# Nanobody variants against a BRCT domain of PAX-interacting protein 1

The starting design is a 119-residue nanobody that meets a BRCT domain of mouse PAX-interacting protein 1 with all three CDRs and part of its framework. The complexes described here are computed models, and every binding outcome is a prediction drawn from them, not a measurement.

Target sequence: TPLVLFTGFEPVQVQQYIKKLYILGGEVAECTKKCTHLIASKVTRTVKFLTAISVVKHIVTPDWLEECFKRQTFIDEQNYIL

Starting design: EVQLVESGGGLVQAGGSLRLFCAASGFTVSDYLTAWLRQAPGKRREWVALIDSDGDIDYAKSVKDRFTISRDNAKNTVSLQMNSLKPEDTAIYFCAKTNDENDQYSASWGQGTQVTVSS

Predicted starting complex, target first:
């Protein structure tokens, strides 16, 4: 089950991604330590983004989630790596 | 301190109704997306319903037309009215709040409330 953190989004924008994530059967993660995927709008200099590079398995663009939603299943992350 | 406390669970016969409550403290519930999820014994936790900060609502297909999520801003609670309950609805029900902290979106969870539907 993907456990996802989002960074670099406006609140209204991120809510749409979170709805898609829940519909797909993923969850919003509680913290970086329990996170499998970081979804970021772009490379940023935020503390959360820089910390996540060292600990999170997958760092991907939101296009990964959009394609997962289009296909109604979680897909390989490799073509969406940020 | 952000806290979410679920209540209202119990034992009910199939076809019956229950209303669950998620009491929020430390934040204003209408400013954030709140989701209900449930976990049946031996199964993955699954999403049930959500209400976002704009008041938009969505439901899992398995509960649509039987469950109704609502928000009471005066009491700072989100509730889940569950009608036409089935044994398959037996689960621990959790509410989750999406956090918005320092450009990061994570979730906080309550401890859950047990719903048991007998045939």
């Amino acid at each position: 089950t993907p456990l996802v953190l989002f960074t670099g989004f406006e609140p209204v924008q991120v809510q749409q991604y979170i709805k898609k994530l829940y519909i797909l059967g993923g969850e919003v993660a509680e913290c970086t330590k329990k996170c499998t995927h970081l979804i970021a709008s772009k490379v940023t200099r935020t503390v959360k983004f820089l910390t996540a590079i060292s600990v999170v398995k997958h760092i991907v663009t939101p296009d990964w989630l959009e394609e997962c939603f289009k296909r109604q299943t979680f897909i390989d992350e490799q073509n969406y790596i940020l | 301190e952000v806290q979410l406390v679920e209540s209202g669970g119990g034992l009910v016969q199939a076809g019956g109704s229950l209303r669950l409550f998620c009491a929020a403290s430390g934040f204003t519930v209408s400013d954030y997306l709140t989701a209900w999820l449930r976990q049946a014994p031996g199964k993955r936790r699954e999403w049930v319903a959500l209400i976002d900060s704009d008041g938009d609502i969505d439901y899992a297909k398995s509960v649509k037309d039987r469950f109704t999520i609502s928000r009471d801003n005066a009491k700072n609670t989100v509730s889940l009215q569950m009608n036409s309950l089935k044994p398959e609805d037996t689960a621990i029900y959790f509410c989750a709040k999406t956090n918005d902290e320092n450009d990061q979106y994570s979730a906080s969870w309550g401890q859950g409330t047990q719903v048991t539907v007998s045939s």

Numbering is sequential along each chain and follows no antibody scheme. The binder's Leu33, Ala35, Leu37, Trp47, Leu50 and Thr98 cover a helical face of the target formed by Gln15, Ile18, Lys19, Tyr22 and Ile23. Binder Asp52 and Asp56 form salt bridges with target Lys19, as does binder Arg45 with target Glu27. CDR3 hydrogen-bonds, backbone to backbone, with target Phe6, Gly8 and Ala29.

Each variant is made from, and compared with, the parent sequence, meaning the best design so far.

## 1. Ser53Asp/Ser106Ala

In CDR2, Ser53 hydrogen-bonds to target Gln15 through both backbone and side chain. Ser106 in CDR3 only grazes target Leu5, Val28, Ala29 and Glu30. Modelling the pair suggests much poorer binding, so the parent sequence stays.

No reliable binding position emerges. Aspartate may disrupt the bonding to Gln15, but the two edits cannot be judged separately.

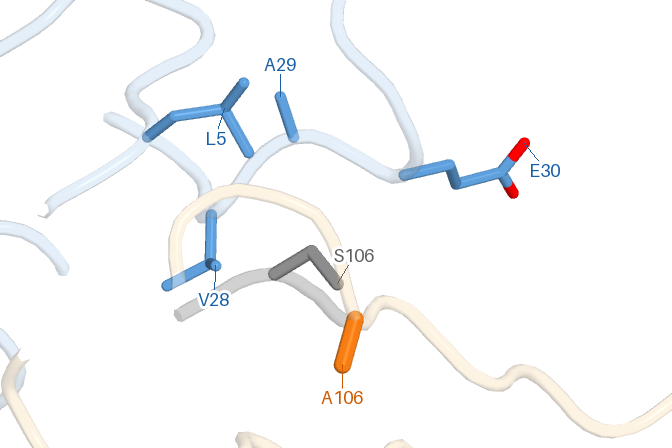
Ser106Ala overlaid on the parent's pose, with the old side chain gray, the new one orange, and target Leu5, Val28, Ala29 and Glu30 blue. Here and below, any dashes link polar atoms that lie close in one sampled model; some don't hold up in repeat predictions, and the text doesn't count them.

## 2. Asn102Gln/Tyr105Glu

Both positions lie in CDR3. Asn102 brushes target Lys48, while Tyr105 rests against target Phe6, Pro11 and Val14 and hydrogen-bonds to the backbones of Phe6 and Phe9. This variant is predicted to bind far less tightly than the parent sequence and is dropped.

The model cannot place it with confidence. A charged glutamate probably suits the hydrophobic patch poorly, though Asn102Gln may contribute.

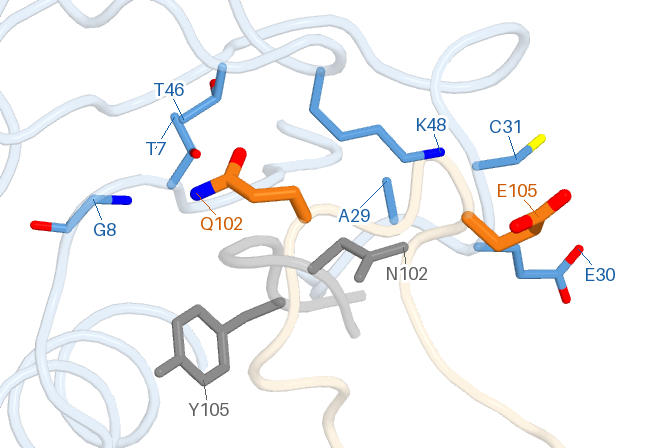
Asn102Gln/Tyr105Glu overlaid on the parent's pose, with target residues including Thr7, Gly8, Glu30 and Lys48.

## 3. Ala107Met

Ala107 in CDR3 sits against target Val28 and shares a backbone hydrogen bond with Ala29. In predicted binding, the variant underperforms the parent sequence, so alanine stays.

Methionine reaches target Ile18 and Tyr22 as well as Val28, but the Ala29 bond disappears. Some contacts form elsewhere, while binder Leu33, Ala35 and Leu37 lose their packing with target Ile18, Tyr22 and Glu27, respectively. The longer side chain seems to shift the binder out of its seat.

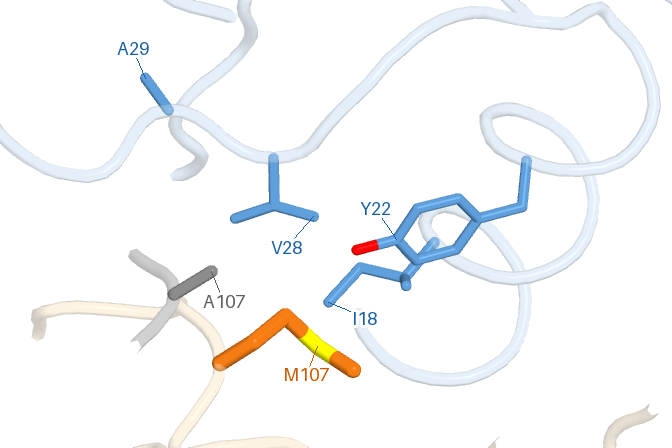
Ala107Met with target Ile18, Tyr22, Val28 and Ala29.

## 4. Leu33Ile/Asp52Glu

Leu33 in CDR1 contacts target Gln15 and Ile18, and Asp52 in CDR2 lies against target Lys19 in a salt bridge. These edits are predicted to make the nanobody a much weaker binder, and neither is kept.

The resulting pose is uncertain. Both edits preserve chemical character, so altered branching, added length or both may upset a close fit against the helix.

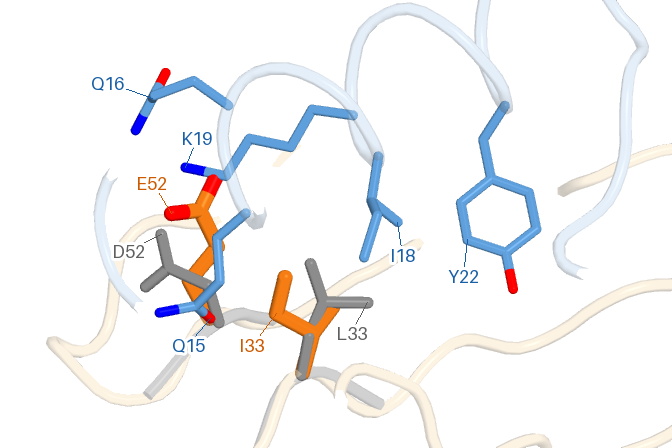
Leu33Ile/Asp52Glu overlaid on the parent's pose, with target Gln15, Gln16, Ile18, Lys19 and Tyr22.

## 5. Tyr105Trp

Tyr105 sets its ring against target Phe6, Pro11 and Val14 and offers its hydroxyl to the Phe9 backbone. With tryptophan here, predicted binding suffers, and the parent sequence stands.

Tryptophan retains that packing and the Phe6 backbone bond, but makes no bond to Phe9. Binder Trp109 also leaves target Glu27, while binder Leu33 gains target Lys19. An aromatic ring apparently does only part of tyrosine's job.

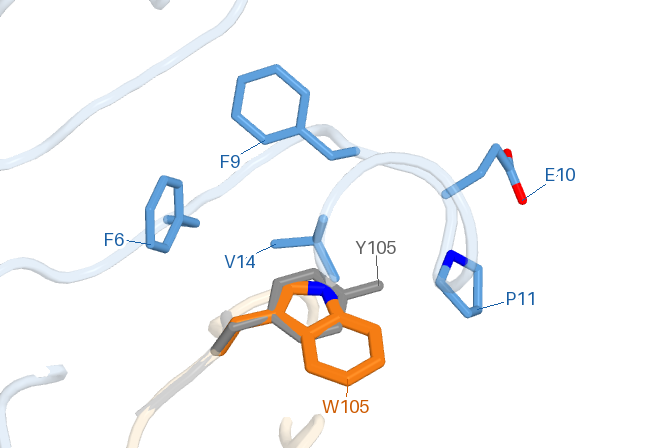
Tyr105Trp with target Phe6, Phe9, Glu10, Pro11 and Val14.

## 6. Leu33Phe

Leu33 lies on the target helix at Gln15 and Ile18. On evaluation, the phenylalanine variant is expected to bind far more weakly than the parent sequence, so it is set aside.

There is no dependable pose to inspect. A rigid ring may simply be too large for the space leucine fills.

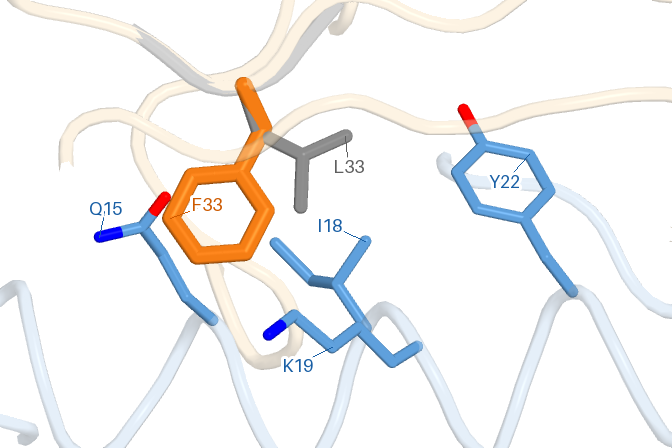
Leu33Phe overlaid on the parent's pose, with target Gln15, Ile18, Lys19 and Tyr22.

## 7. Gln104Trp

Gln104 in CDR3 nestles against target Leu5 and Lys48. Modelling Gln104Trp suggests much poorer binding, and glutamine stays.

The new contacts cannot be assigned reliably. The bulky indole could displace the neighbouring CDR3 residues that bond to the target's backbone.

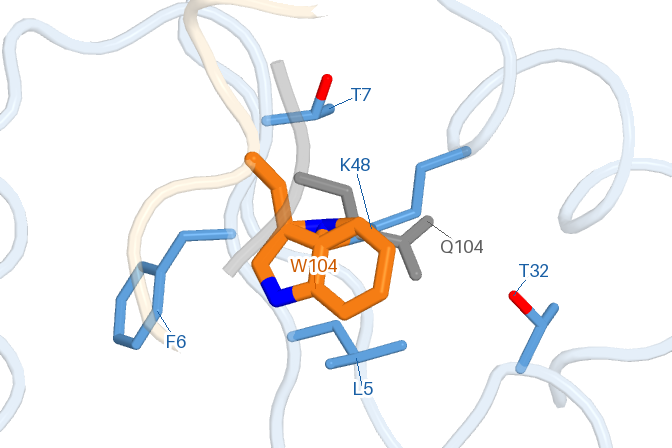
Gln104Trp with target Leu5, Phe6, Thr7, Thr32 and Lys48.

## 8. Tyr32Gln/Asp58Glu

Neither Tyr32 in CDR1 nor Asp58 in CDR2 touches the target consistently. This variant is predicted to bind more tightly than the parent sequence and takes its place.

Gln32 skims target Gln15, and Glu58 has no lasting contact. Binder Leu33 loses its packing with Gln15, and binder Tyr105 with target Pro11. These contacts do not explain the gain, and neither edit can be credited alone.

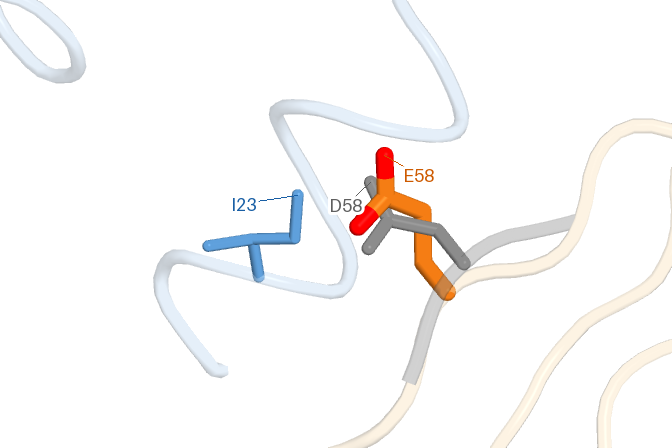
Asp58Glu with target Ile23.

## 9. Gln104Ile/Tyr105Phe

In the new parent sequence, Gln104 leans on target Lys48. Tyr105 contacts target Phe6 and Val14 and bonds to the Phe6 and Phe9 backbones. The variant's predicted binding falls far short of the parent's, and it is dropped.

No convincing complex forms in the model. Phenylalanine lacks the hydroxyl that reaches Phe9, and isoleucine puts a branched, nonpolar group beside a lysine. Either could matter.

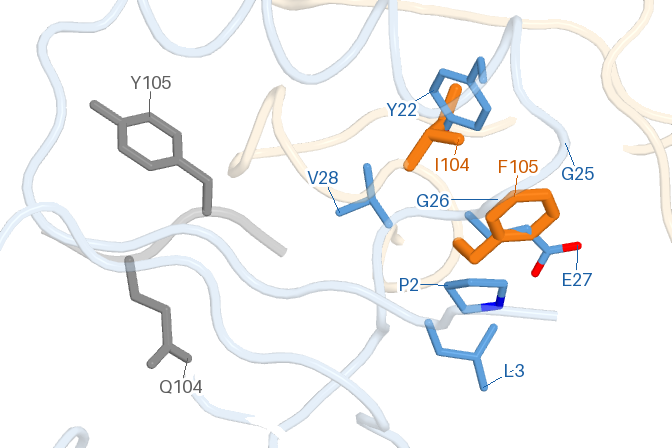
Gln104Ile/Tyr105Phe overlaid on the parent's pose, with target residues including Leu3, Tyr22, Glu27 and Val28.

## 10. Gln104Asp

This edit replaces the glutamine beside target Lys48 with a shorter, acidic residue. It renders the binder much less potent in predicted binding and is not carried forward.

Asp104 still touches Lys48 and adds a hydrogen bond to target Thr7, but the backbone of binder Asp103 loses its own bond to Thr7. That exchange, or the extra charge in an already acidic loop, may be costly. A nearby lysine is evidently no guarantee that an acid will suit.

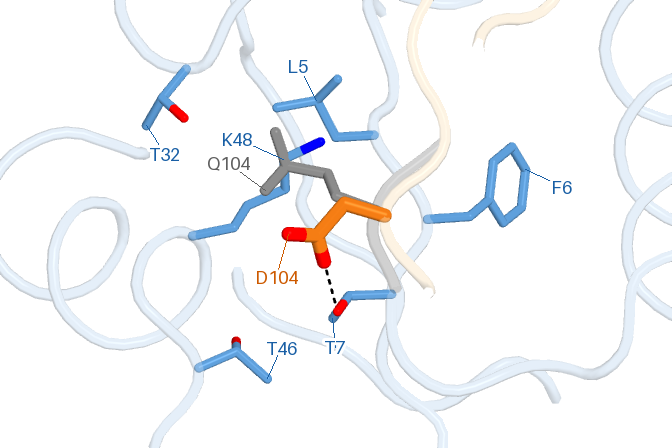
Gln104Asp with target residues including Leu5, Thr7, Thr46 and Lys48.

## 11. Ala107Leu

Ala107 holds its methyl group against target Val28 and its backbone against that of Ala29. With leucine here, predicted binding suffers badly, so the parent sequence remains.

Leucine contacts target Tyr22 and Val28, but the Ala29 bond is lost, as with methionine. Despite gains elsewhere, binder Ala35 separates from Tyr22, and binder Leu37 and Arg45 lose their packing and salt bridge with target Glu27. Both substitutions suggest that this position has little spare room.

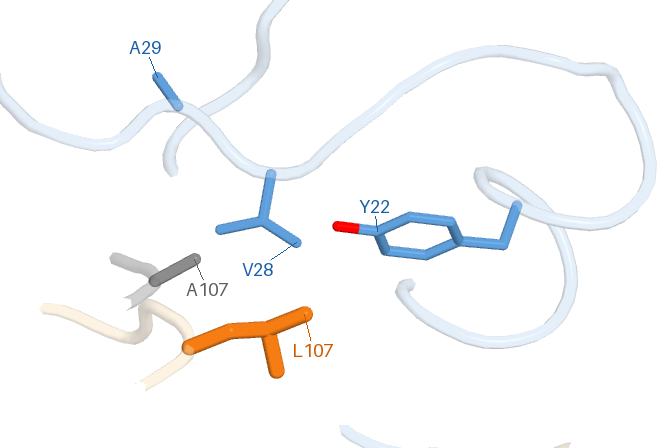
Ala107Leu with target Tyr22, Val28 and Ala29.

## 12. Ala96Phe

Ala96, at the base of CDR3, makes only glancing contact with target Tyr22. Once evaluated, the variant is predicted to bind far more weakly than the parent sequence and is set aside.

Phenylalanine presses against target Tyr22 and Val28, and binder Arg44 and Trp47 gain hydrogen bonds to the target's backbone. However, binder Ala35 and Leu50 lose Tyr22, and Leu37 loses target Glu27. The ring probably acts as a wedge between surfaces that already fit.

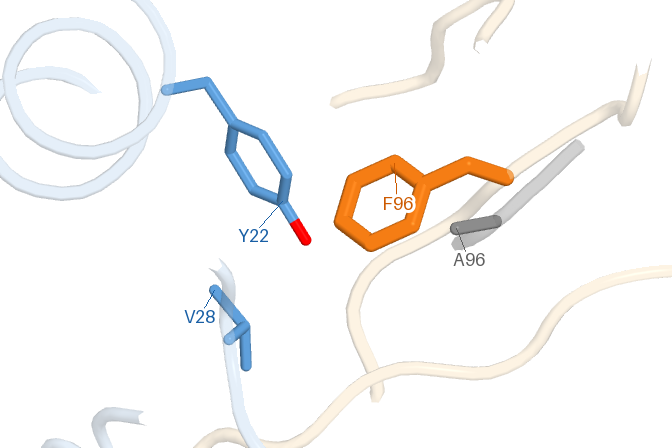
Ala96Phe with target Tyr22 and Val28.

## 13. Asn102Asp/Gln104Ile

Both original CDR3 residues meet target Lys48, Asn102 lightly and Gln104 more fully. Modelling suggests much poorer binding, and the parent sequence is retained.

The binder finds no trustworthy pose. Gln104Ile is a plausible cause, since every variant replacing Gln104 fares badly, but it is not tested alone.

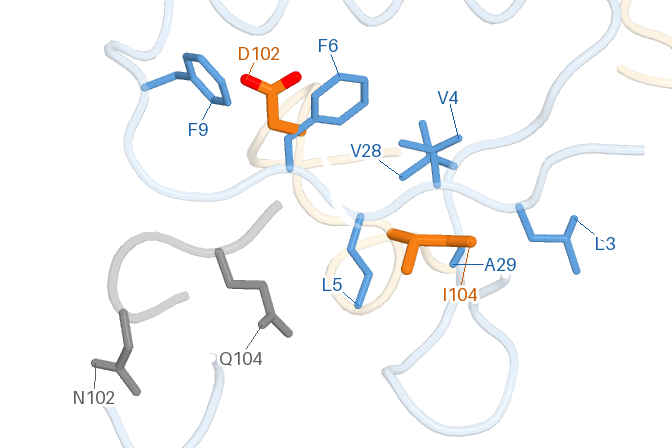
Asn102Asp/Gln104Ile overlaid on the parent's pose, with target residues including Leu5, Phe6, Phe9 and Val28.

## 14. Ile57Thr

Ile57 in CDR2 has no persistent contact with the target. The threonine variant is predicted to bind more tightly and becomes the parent sequence.

Thr57 also stays clear of the target, and neighbouring Asp56 loses its salt bridge with target Lys19. The contacts leave the gain unexplained, though a smaller, more polar residue might influence how CDR2 settles.

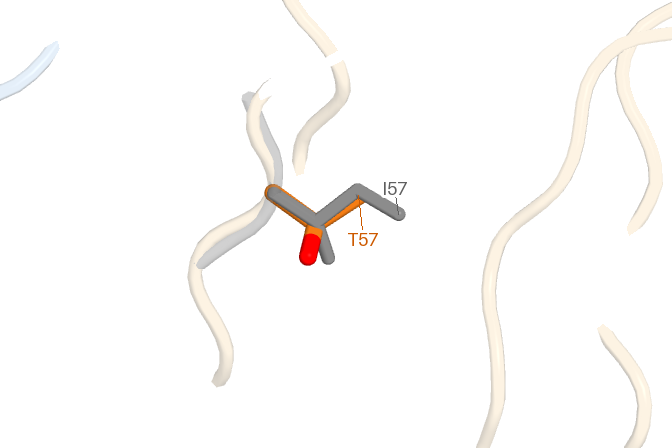
Ile57Thr, with no target residue near enough to be drawn.

## 15. Asp103Arg

Asp103 in CDR3 bonds through its backbone to target Thr7 and Gly8, and through its side chain to the Gly8 backbone. In predicted binding, the variant outperforms the parent sequence and replaces it.

Of those bonds, arginine keeps only the backbone pairing with Gly8, but it lies along target Glu10 and Pro11 and forms a salt bridge with Glu10. Binder Glu101 gains a salt bridge with target Lys48, while binder Leu33 and Tyr105 gain packing with target Gln15 and Phe9, respectively. A long, positive side chain likely complements Glu10, which aspartate would tend to repel.

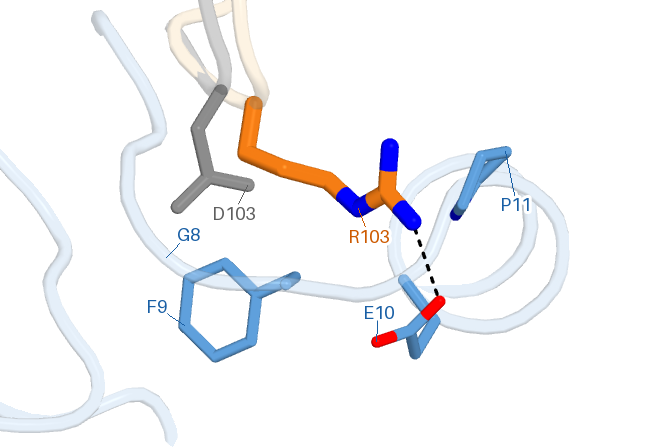
Asp103Arg with target Gly8, Phe9, Glu10 and Pro11.

## 16. Tyr105Phe

Tyr105 now rests against target Phe6, Phe9 and Val14, with its hydroxyl bonded to the Phe9 backbone. When that hydroxyl is removed, predicted binding suffers, so tyrosine stays.

Phenylalanine keeps the packing and the Phe6 backbone bond and adds contact with target Pro11, but loses the Phe9 bond. Tryptophan lacks the same bond, which supports the inference that it matters.

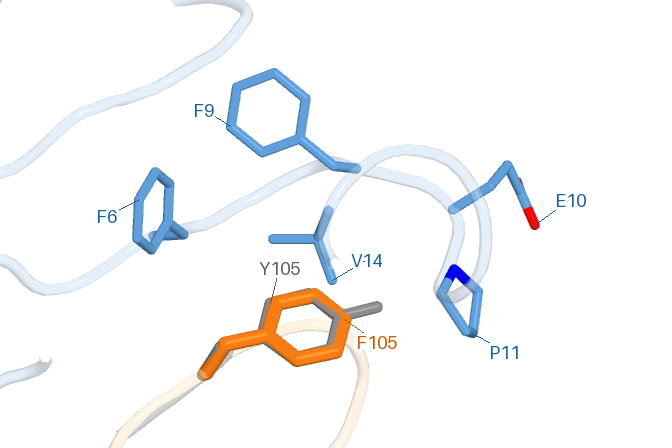
Tyr105Phe with target Phe6, Phe9, Glu10, Pro11 and Val14.

## The final design

The best design overall is variant 15, which carries Tyr32Gln/Ile57Thr/Asp58Glu/Asp103Arg and is predicted to bind far better than the start.

Final sequence: EVQLVESGGGLVQAGGSLRLFCAASGFTVSDQLTAWLRQAPGKRREWVALIDSDGDTEYAKSVKDRFTISRDNAKNTVSLQMNSLKPEDTAIYFCAKTNDENRQYSASWGQGTQVTVSS

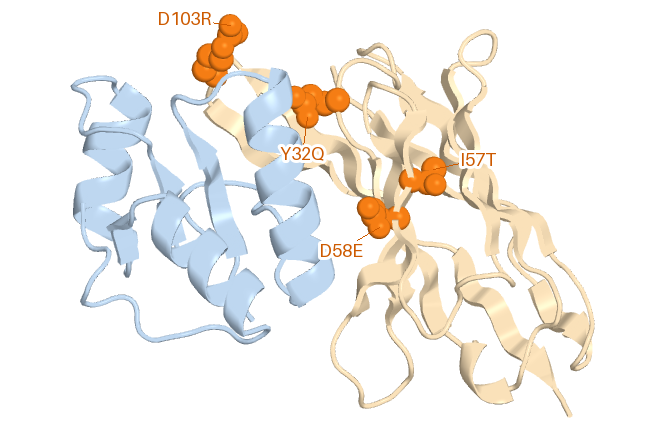
The whole final complex, with the target pale blue, the binder pale orange, and side chains that differ from the start as orange spheres.

## What this target wants from a binder

The predictions favor a close hydrophobic fit around target Ile18, Tyr22 and Ile23, supplied by binder Leu33, Ala35, Leu37, Trp47, Leu50 and Thr98. Polar contacts border it: binder Asp52, Ser53 and Arg45 meet target Lys19, Gln15 and Glu27, respectively. Of these binder positions, only 33 is varied alone, so the others' roles are read mainly from the models.

In CDR3, the predictions favor arginine at 103 to reach target Glu10, glutamine at 104 beside target Lys48, tyrosine at 105 for both its ring and its hydroxyl, and a small alanine at 107 that permits backbone pairing with target Ala29. They also favor binder Thr57 and the Gln32/Glu58 pair, for reasons the contacts do not reveal.

They argue against added bulk at binder positions 33, 96, 104 and 107, aspartate at 104, and loss of the hydroxyl at 105. On this target, extra packing appears to be a poor trade when it displaces existing contacts and backbone hydrogen bonds.